Q: The target is an MCR_0457 family protein from Moraxellaceae, possibly a single domain of it: MLQVISEMCPPMLNAKQRTNFAKAYNTELQNLMPTISEPKAAVQYLSTQTDYQQILNDTRQWLLSFPKADNQQMCFELAESGMGE

The starting antibody Fv, numbered sequentially along each chain, is: VH: DVQLQESGPSLVKPSQTLSLTCSVTGDLIGDGGWSWIRKFPGNRLEYMGYVLGFLFKFYNPSLKSRISITRDTSKNQYYLDLNSVTTEDTATYYCANVLLNYWGQGTLVTVSA VL: DIVLTQSPATLSVTPGNSVSLSCRASQSINNALHWYQQKSHESPRLLIKYASTLESGIPSRFSGSGSGTDFTLSINSVETEDFGMYFCQQNRQRSYTFGGGTKLEIK

Predicted starting complex, target first:
């Protein structure tokens, strides 16, 4: 989920929104991987695994089934929610 | 290899809050999106809502004033709270991923005085 | 909400014969239409995703077709294990909706 959202959202955002989105993304990685010192590296390693790549492809197809405007609105809301840290 | 299981009470009184837990196993990073679905007597299915990462949520508008879907990522658990239930909320409740290709076994909840 | 209308409500078939189940959407949902089987006392099982893509582990006698508003699930040479309820579901909107179901029963 997070990897696909991190690919989809930045192109829809302005520079300020991308900064806030990056903060929200990093906070969420820590919530999912609280005992992992390098959460981004862990996600990158999983992205090399065939089974995980299939999950990513299915997730992309799911998000793309919604209208683009709905996905844009989701990305705006996530960028705004990331203002906390 | 993802497995889901619902747990909670089988009987709830009218006006109370229905609270269910979905326990998820086999998802090593917990990076899923998770849904609640219910099946009424007479085989009608209703999508209730989901929670994603970033705590992004969607609730069916027919339920939005009564429903809450939350998560505890440390336990790989997701929760349904449905407030102010009536006998019309009697159904089999399922948790599933947002792609609806992994489902729990379902739990029957009866709302009765 | 997008209404999905399934027909027929009940379909009686002799094992070995082929059947088609219909699902119609109240508005275009592109290919965002999925088919599920549910047997008594079981959870729904995904058969077909995105109108025509067979889910992994599902027998090839199941197939799906259609786009926009009219969709069909086909079962070639029905087996005894295929009897049960069949539902269509759309995810063109976040408020997913399901069809009312078709009961497939032995003739």
């Amino acid at each position: 989920m997070l990897q696909v959202i991190s690919e989809m959202c930045p192109p829809m955002l302005n520079a300020k929104q991308r900064t806030n989105f990056a903060k929200a993304y990093n906070t969420e990685l820590q919530n999912l991987m609280p005992t992992i010192s390098e959460p981004k590296a862990a996600v990158q390693y999983l992205s090399t695994q065939t089974d995980y790549q299939q999950i990513l492809n299915d997730t992309r197809q799911w998000l793309l089934s919604f209208p683009k405007a709905d996905n844009q609105q989701m990305c705006f809301e996530l960028a705004e929610s990331g203002m906390g840290e | 290899d993802v497995q889901l299981q619902e747990s909670g009470p089988s009987l709830v009184k009218p006006s109370q809050t229905l609270s269910l837990t979905c326990s998820v196993t086999g998802d090593l990073i917990g990076d899923g999106g998770w849904s609640w679905i219910r099946k009424f007597p007479g085989n009608r299915l209703e999508y209730m809502g989901y929670v994603l990462g970033f705590l992004f949520k969607f609730y069916n508008p027919s339920l939005k004033s009564r429903i809450s879907i939350t998560r505890d990522t440390s336990k790989n658990q997701y929760y349904l709270d449905l407030n102010s239930v009536t006998t019309e909320d009697t159904a089999t409740y399922y948790c599933a991923n947002v792609l609806l290709n992994y489902w729990g076994q379902g739990t029957l909840v009866t709302v009765s005085a | 909400d997008i209404v999905l209308t399934q027909s027929p409500a009940t379909l009686s078939v002799t094992p070995g014969n082929s059947v088609s189940l219909s699902c119609r959407a109240s508005q275009s949902i592109n290919n965002a239409l999925h088919w599920y089987q549910q047997k008594s006392h079981e959870s729904p099982r995904l058969l077909i995703k995105y109108a025509s893509t067979l889910e992994s582990g599902i027998p090839s006698r199941f197939s799906g077709s259609g786009s926009g508003t009219d969709f069909t699930l086909s079962i070639n040479s029905v087996e005894t294990e295929d009897f049960g309820m069949y539902f269509c579901q759309q995810n063109r909107q976040r408020s997913y909706t399901f069809g009312g179901g078709t009961k497939l029963e032995i003739k």

The structures, and every verdict on whether binding rises, falls or holds, are computed rather than measured.

What do heavy-chain G32Q and F56Y do?

A: Computed binding goes up, and the pair becomes the reference. In CDR-H2, Y56 lies against target M74, E77 and L78 just as phenylalanine does, while position 32 in CDR-H1 has no lasting contact either way. The contacts don't explain the gain.

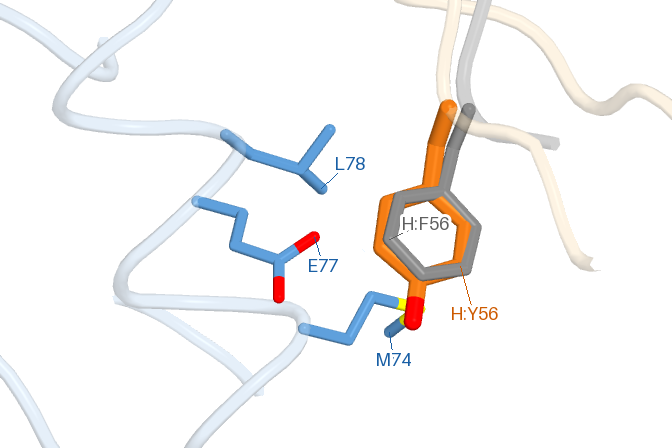
Heavy-chain F56Y beside target M74, E77 and L78, with the old side chain gray, the new one orange and the target blue. In every panel, a dashed line is a polar contact in that particular model; the text counts only contacts that most of the models share.

Q: What about heavy-chain F54W with light-chain R94I?

A: They are predicted to destabilize the complex. F54 sits among target L2, I5, A24, Y25, E28 and L78. Tryptophan adds hydrogen bonds to target L78 and S81 but loses I5 and the backbone bond to E28, perhaps because of its bulk. Light-chain I94 keeps arginine's contact with target F66.

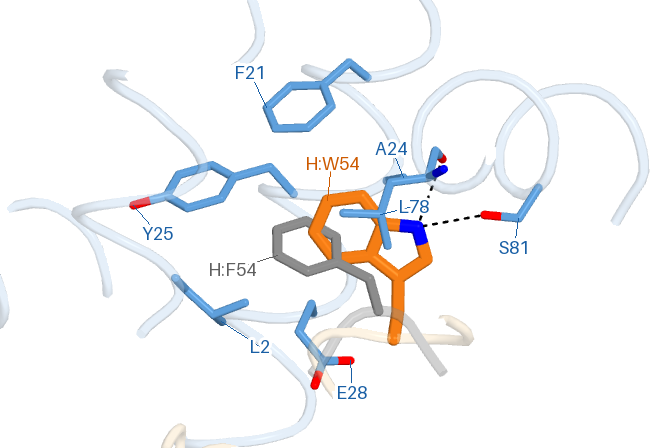
Heavy-chain F54W among target L2, F21, A24, Y25, E28, L78 and S81.

Q: And heavy-chain I29N with light-chain Y50H?

A: Computed binding goes down. Asparagine gives up isoleucine's nonpolar contact with target Y52. In CDR-L2, histidine gains a hydrogen bond to target Q61 but loses tyrosine's bond to the W62 backbone. Either loss could matter.

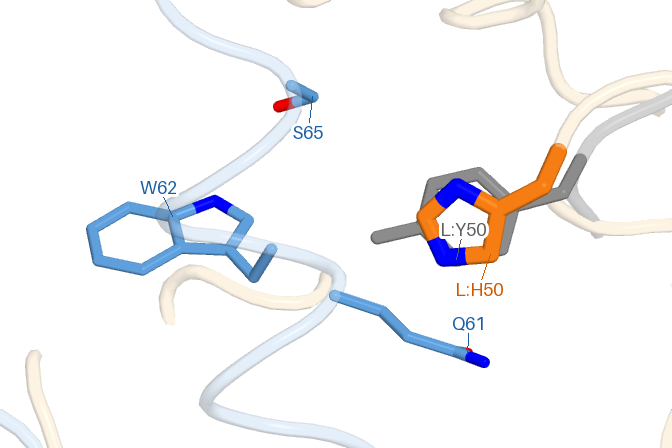
Light-chain Y50H near target Q61, W62 and S65.

Q: How do heavy-chain G53P and light-chain Q93Y and Y96F fare?

A: This round is predicted to stabilize the complex and becomes the reference. Proline nestles against target M1, L2 and E28, where glycine offers almost nothing. In CDR-L3, Y93 reaches target P67, and F96 trades a hydrogen bond to target W62 for nonpolar contact, keeping F66. Closer packing plausibly helps, though no swap is isolated.

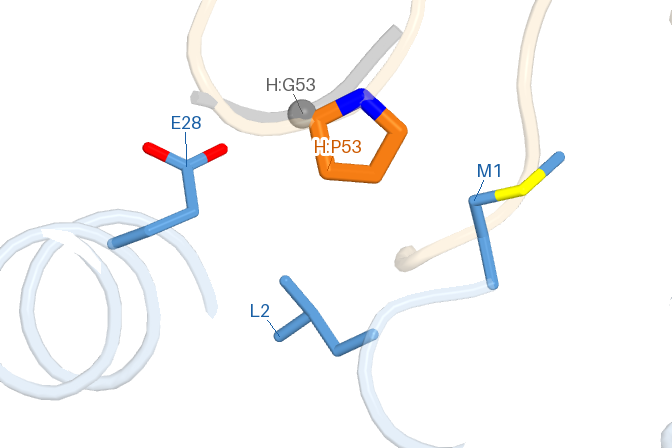
Heavy-chain G53P against target M1, L2 and E28.

Q: What follows from heavy-chain D31N and light-chain F96Y?

A: Computed binding goes down sharply. D31 hydrogen-bonds to the backbone of target M1 and L2, whereas asparagine holds only M1. Y96 regains its bond to target W62, but heavy-chain V98 loses its own. Both patches change, so the cause is unclear.

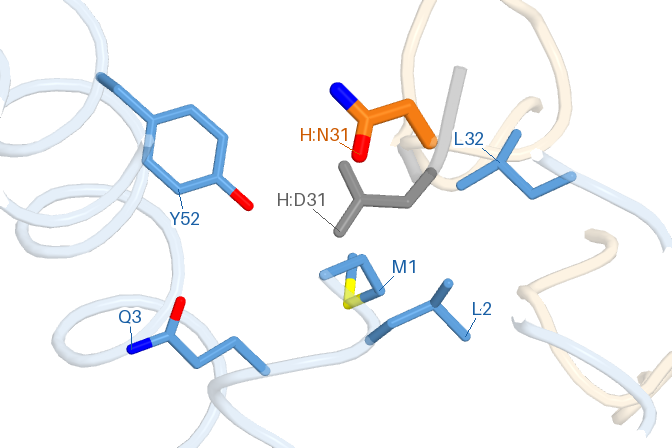
Heavy-chain D31N with target M1, L2, Q3, L32 and Y52.

Q: Next, heavy-chain Y56K and light-chain N91R?

A: The prediction is a destabilized complex. Lysine forms a salt bridge with target E77 but leaves M74, and arginine loses N91's backbone bond to target S65. An exposed charge pair may not repay those losses.

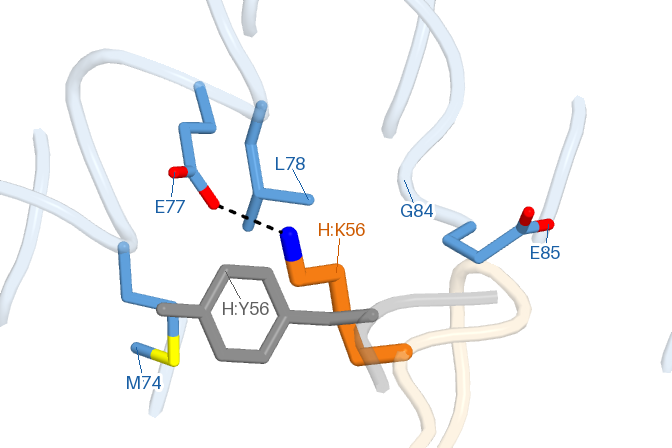
Heavy-chain Y56K near target M74, E77, L78, G84 and E85.

Q: Suppose heavy-chain G30A accompanies light-chain Y50H?

A: Down goes computed binding. Alanine adds contact with target L32, but histidine again bonds to target Q61 instead of the W62 backbone. Heavy-chain V98 and light-chain N91 also lose their backbone bonds, suggesting a looser hold on that helix.

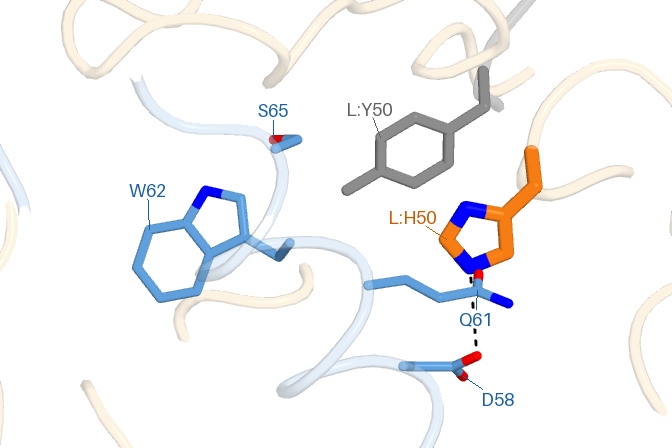
Light-chain Y50H with target D58, Q61, W62 and S65.

Q: What happens with heavy-chain Q32G and Y56F?

A: Undoing the first round is predicted to destabilize the complex greatly. Glutamine only grazes target M1 and glycine makes no lasting contact, while F56 keeps target M74 and L78 but loses E77. The pair seems to matter more than these small changes explain.

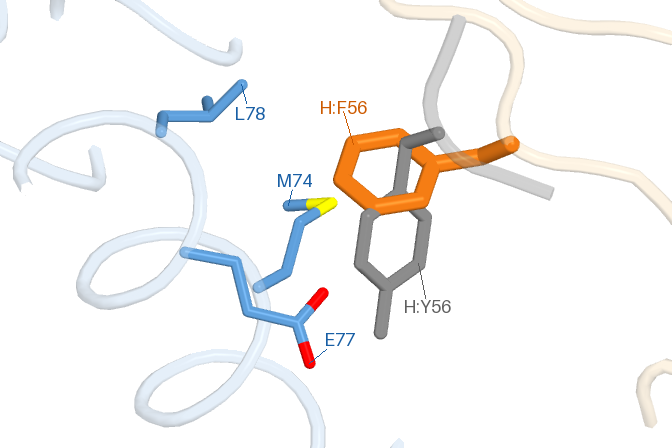
Heavy-chain Y56F beside target M74, E77 and L78.

Q: And heavy-chain L52Q, F54Y and L99A?

A: Computed binding goes down. Y54 keeps phenylalanine's contacts and adds target M83. However, Q52 moves from target W62 to M1, and A99 in CDR-H3 no longer reaches target D58 or W62. Removing both leucines from that tryptophan is a plausible cost.

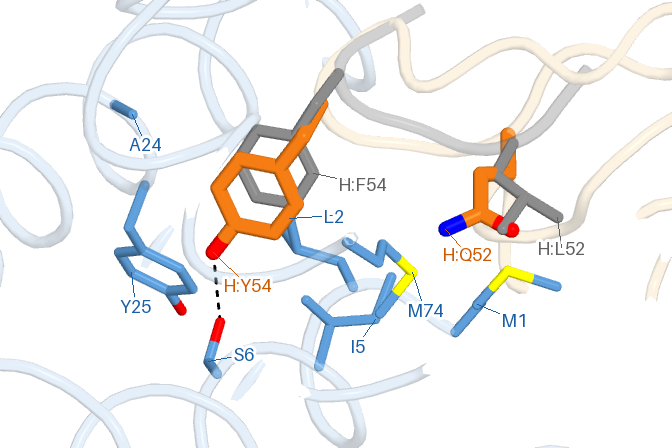
Heavy-chain F54Y and L52Q with target M1, L2, I5, A24 and Y25.

Q: What do heavy-chain L28I, G30I and F54T bring?

A: A predicted destabilization. Position 28 stays out of contact, and I30 reaches target Y52 and I55. Threonine retains only target L2 and L78 from the phenylalanine pocket, probably leaving it underfilled.

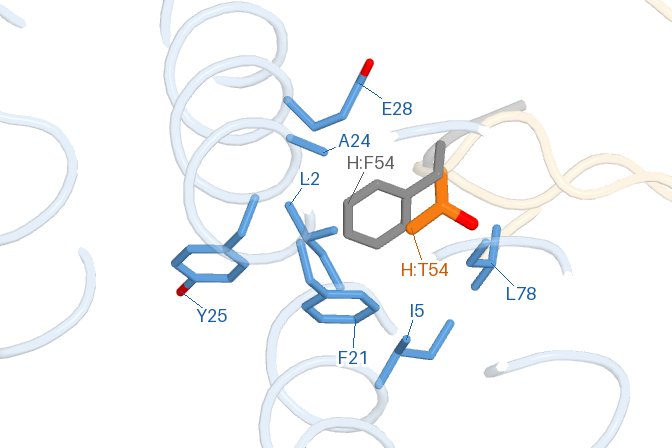
Heavy-chain F54T among target L2, I5, F21, A24, Y25, E28 and L78.

Q: How about heavy-chain I29L, F54V and Y56S?

A: Computed binding goes down here too. L29 adds target M33 to L46 and Y52. Valine, though, loses target F21, A24, Y25 and E28, and serine only brushes M74 and L78. Shrinking both rings likely sacrifices too much buried surface.

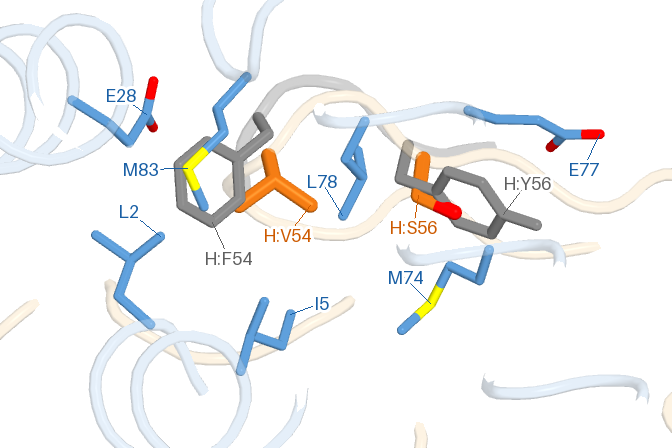
Heavy-chain F54V and Y56S near target L2, I5, E28, M74, E77, L78 and M83.

Q: What comes of heavy-chain D31L and L55N?

A: Computed binding goes up, making this the reference. L31 still touches target L2 and bonds to M1 and L2 backbone to backbone, so aspartate is not required. Heavy-chain Q32 now bonds to the target M1 backbone, and L28 meets target I36, though I29 leaves target Y52. N55 skims target E28, where leucine has no lasting contact. A better seated CDR-H1 may be responsible, but the swaps are not separated.

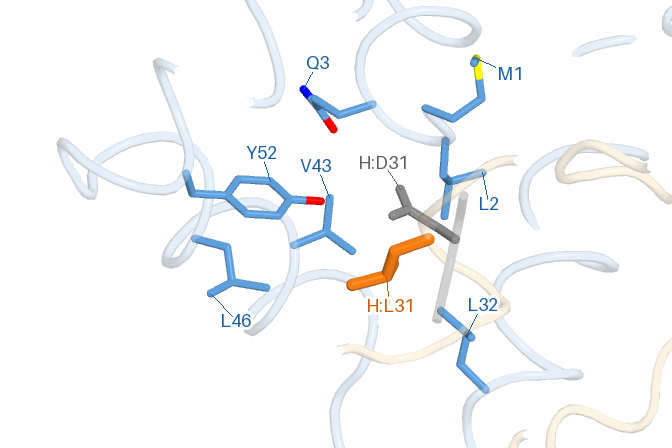
Heavy-chain D31L with target M1, L2, Q3, L32, V43, L46 and Y52.

Q: And heavy-chain L52I with light-chain N91S?

A: Computed binding holds about level, and the reference stays. Isoleucine keeps target M1 but loses W62, while serine keeps the backbone bond to target S65 and drops the side-chain one. A new bond from heavy-chain Y56 to target E77 may compensate.

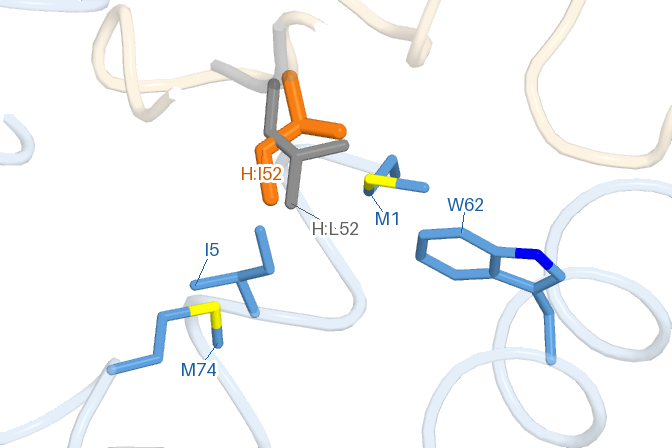
Heavy-chain L52I near target M1, I5, W62 and M74.

Q: What is the effect of heavy-chain G30T and G33F?

A: They are predicted to destabilize the complex severely. Threonine, like glycine, makes only glancing contact. F33 presses against target M1 and L32, but heavy-chain L31 loses its bond and packing with target L2. The added bulk may displace the loop.

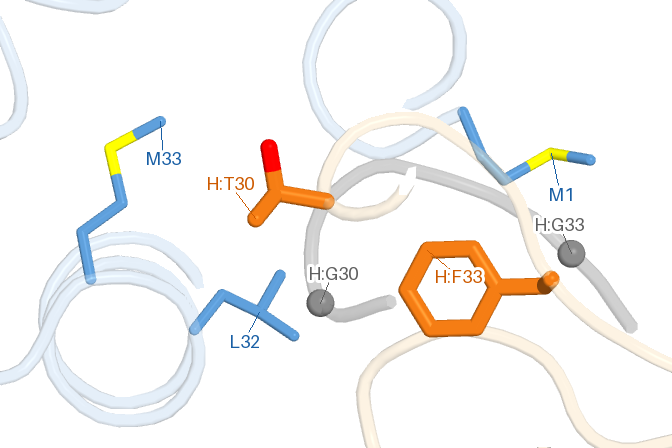
Heavy-chain G33F and G30T beside target M1, L32 and M33.

Q: What about heavy-chain V98I with light-chain Y50H and R92S?

A: Computed binding goes down. I98 gains target M1, but both it and H50 lack their predecessors' hydrogen bonds to target W62. Serine gives up arginine's bond to the target S65 backbone and its contact with P67. That helix appears less well anchored.

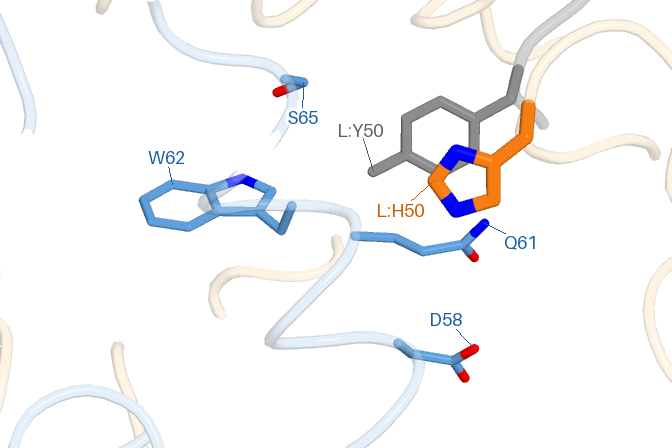
Light-chain Y50H alongside target D58, Q61, W62 and S65.

Q: And heavy-chain F54I with light-chain R92Y and F96W?

A: A large destabilization is predicted. Isoleucine keeps the pocket contacts except target I5. Y92 loses the hold on target S65 and P67, W96 loses target F66, and the backbone bonds of heavy-chain V98 and light-chain N91 vanish. The bulkier CDR-L3 rings may fit poorly.

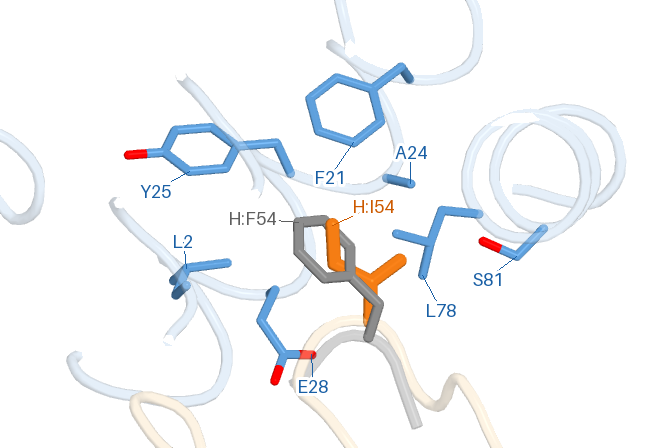
Heavy-chain F54I among target L2, F21, A24, Y25, E28, L78 and S81.

Q: How do heavy-chain G30K, L52F and L99P turn out?

A: Computed binding goes down. Lysine only grazes target L32, and F52 adds target M74 to M1 and W62. Proline loses target D58, while heavy-chain Y50 leaves target W62 and Q32 loses its bond to target M1. These losses may outweigh the added contact.

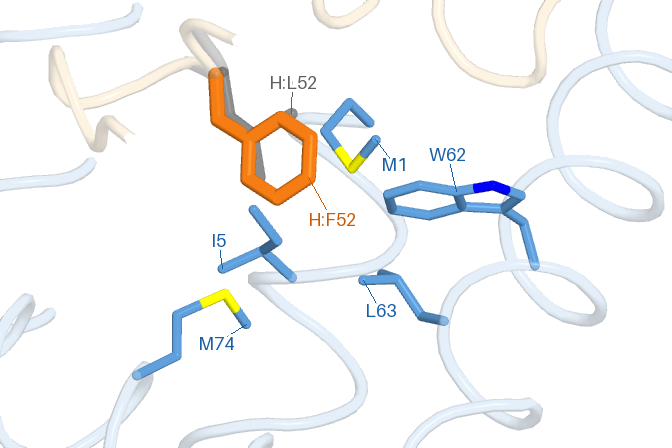
Heavy-chain L52F with target M1, I5, W62, L63 and M74.

Q: Which design is best overall?

A: The reference from round twelve, with computed binding far above the start. It carries heavy-chain D31L, G32Q, G53P, L55N and F56Y, plus light-chain Q93Y and Y96F: VH: DVQLQESGPSLVKPSQTLSLTCSVTGDLIGLQGWSWIRKFPGNRLEYMGYVLPFNYKFYNPSLKSRISITRDTSKNQYYLDLNSVTTEDTATYYCANVLLNYWGQGTLVTVSA VL: DIVLTQSPATLSVTPGNSVSLSCRASQSINNALHWYQQKSHESPRLLIKYASTLESGIPSRFSGSGSGTDFTLSINSVETEDFGMYFCQQNRYRSFTFGGGTKLEIK

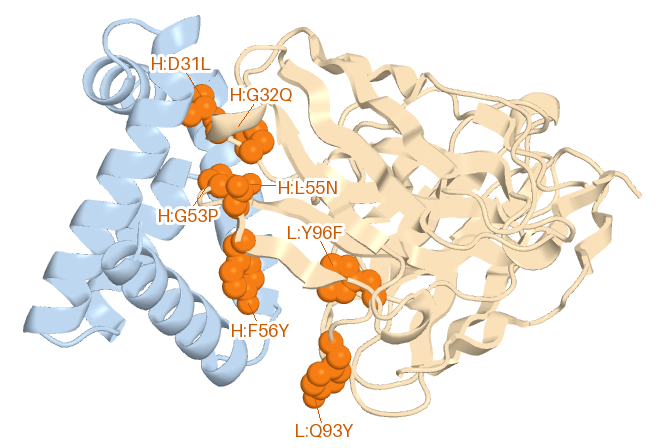
The final complex, with the target pale blue, the binder pale orange and side chains that differ from the start as orange spheres.

Q: What does this target want from a binder?

A: The predictions favor nonpolar packing anchored by backbone hydrogen bonds, although grouped swaps leave individual credit uncertain. On the heavy chain, they favor F54 filling the pocket between target L2, Y25 and L78, with P53 beside it and Y56 over target M74, E77 and L78. L31 and Q32 hold the target's N-terminus, and framework R71 pairs with target E28.

Around target W62, they favor nonpolar heavy-chain L52, V98 and L99 and light-chain F96, with light-chain Y50 bonding to its backbone. Light-chain N91 or serine, together with R92, supplies hydrogen bonds to target S65, Y93 covers target P67, and K49 pairs with target D58.

The predictions discourage shrinking the rings at heavy-chain 54 and 56, replacing heavy-chain G30 or G33 with larger residues, putting histidine at light-chain 50, and gaining a contact at the cost of those backbone bonds.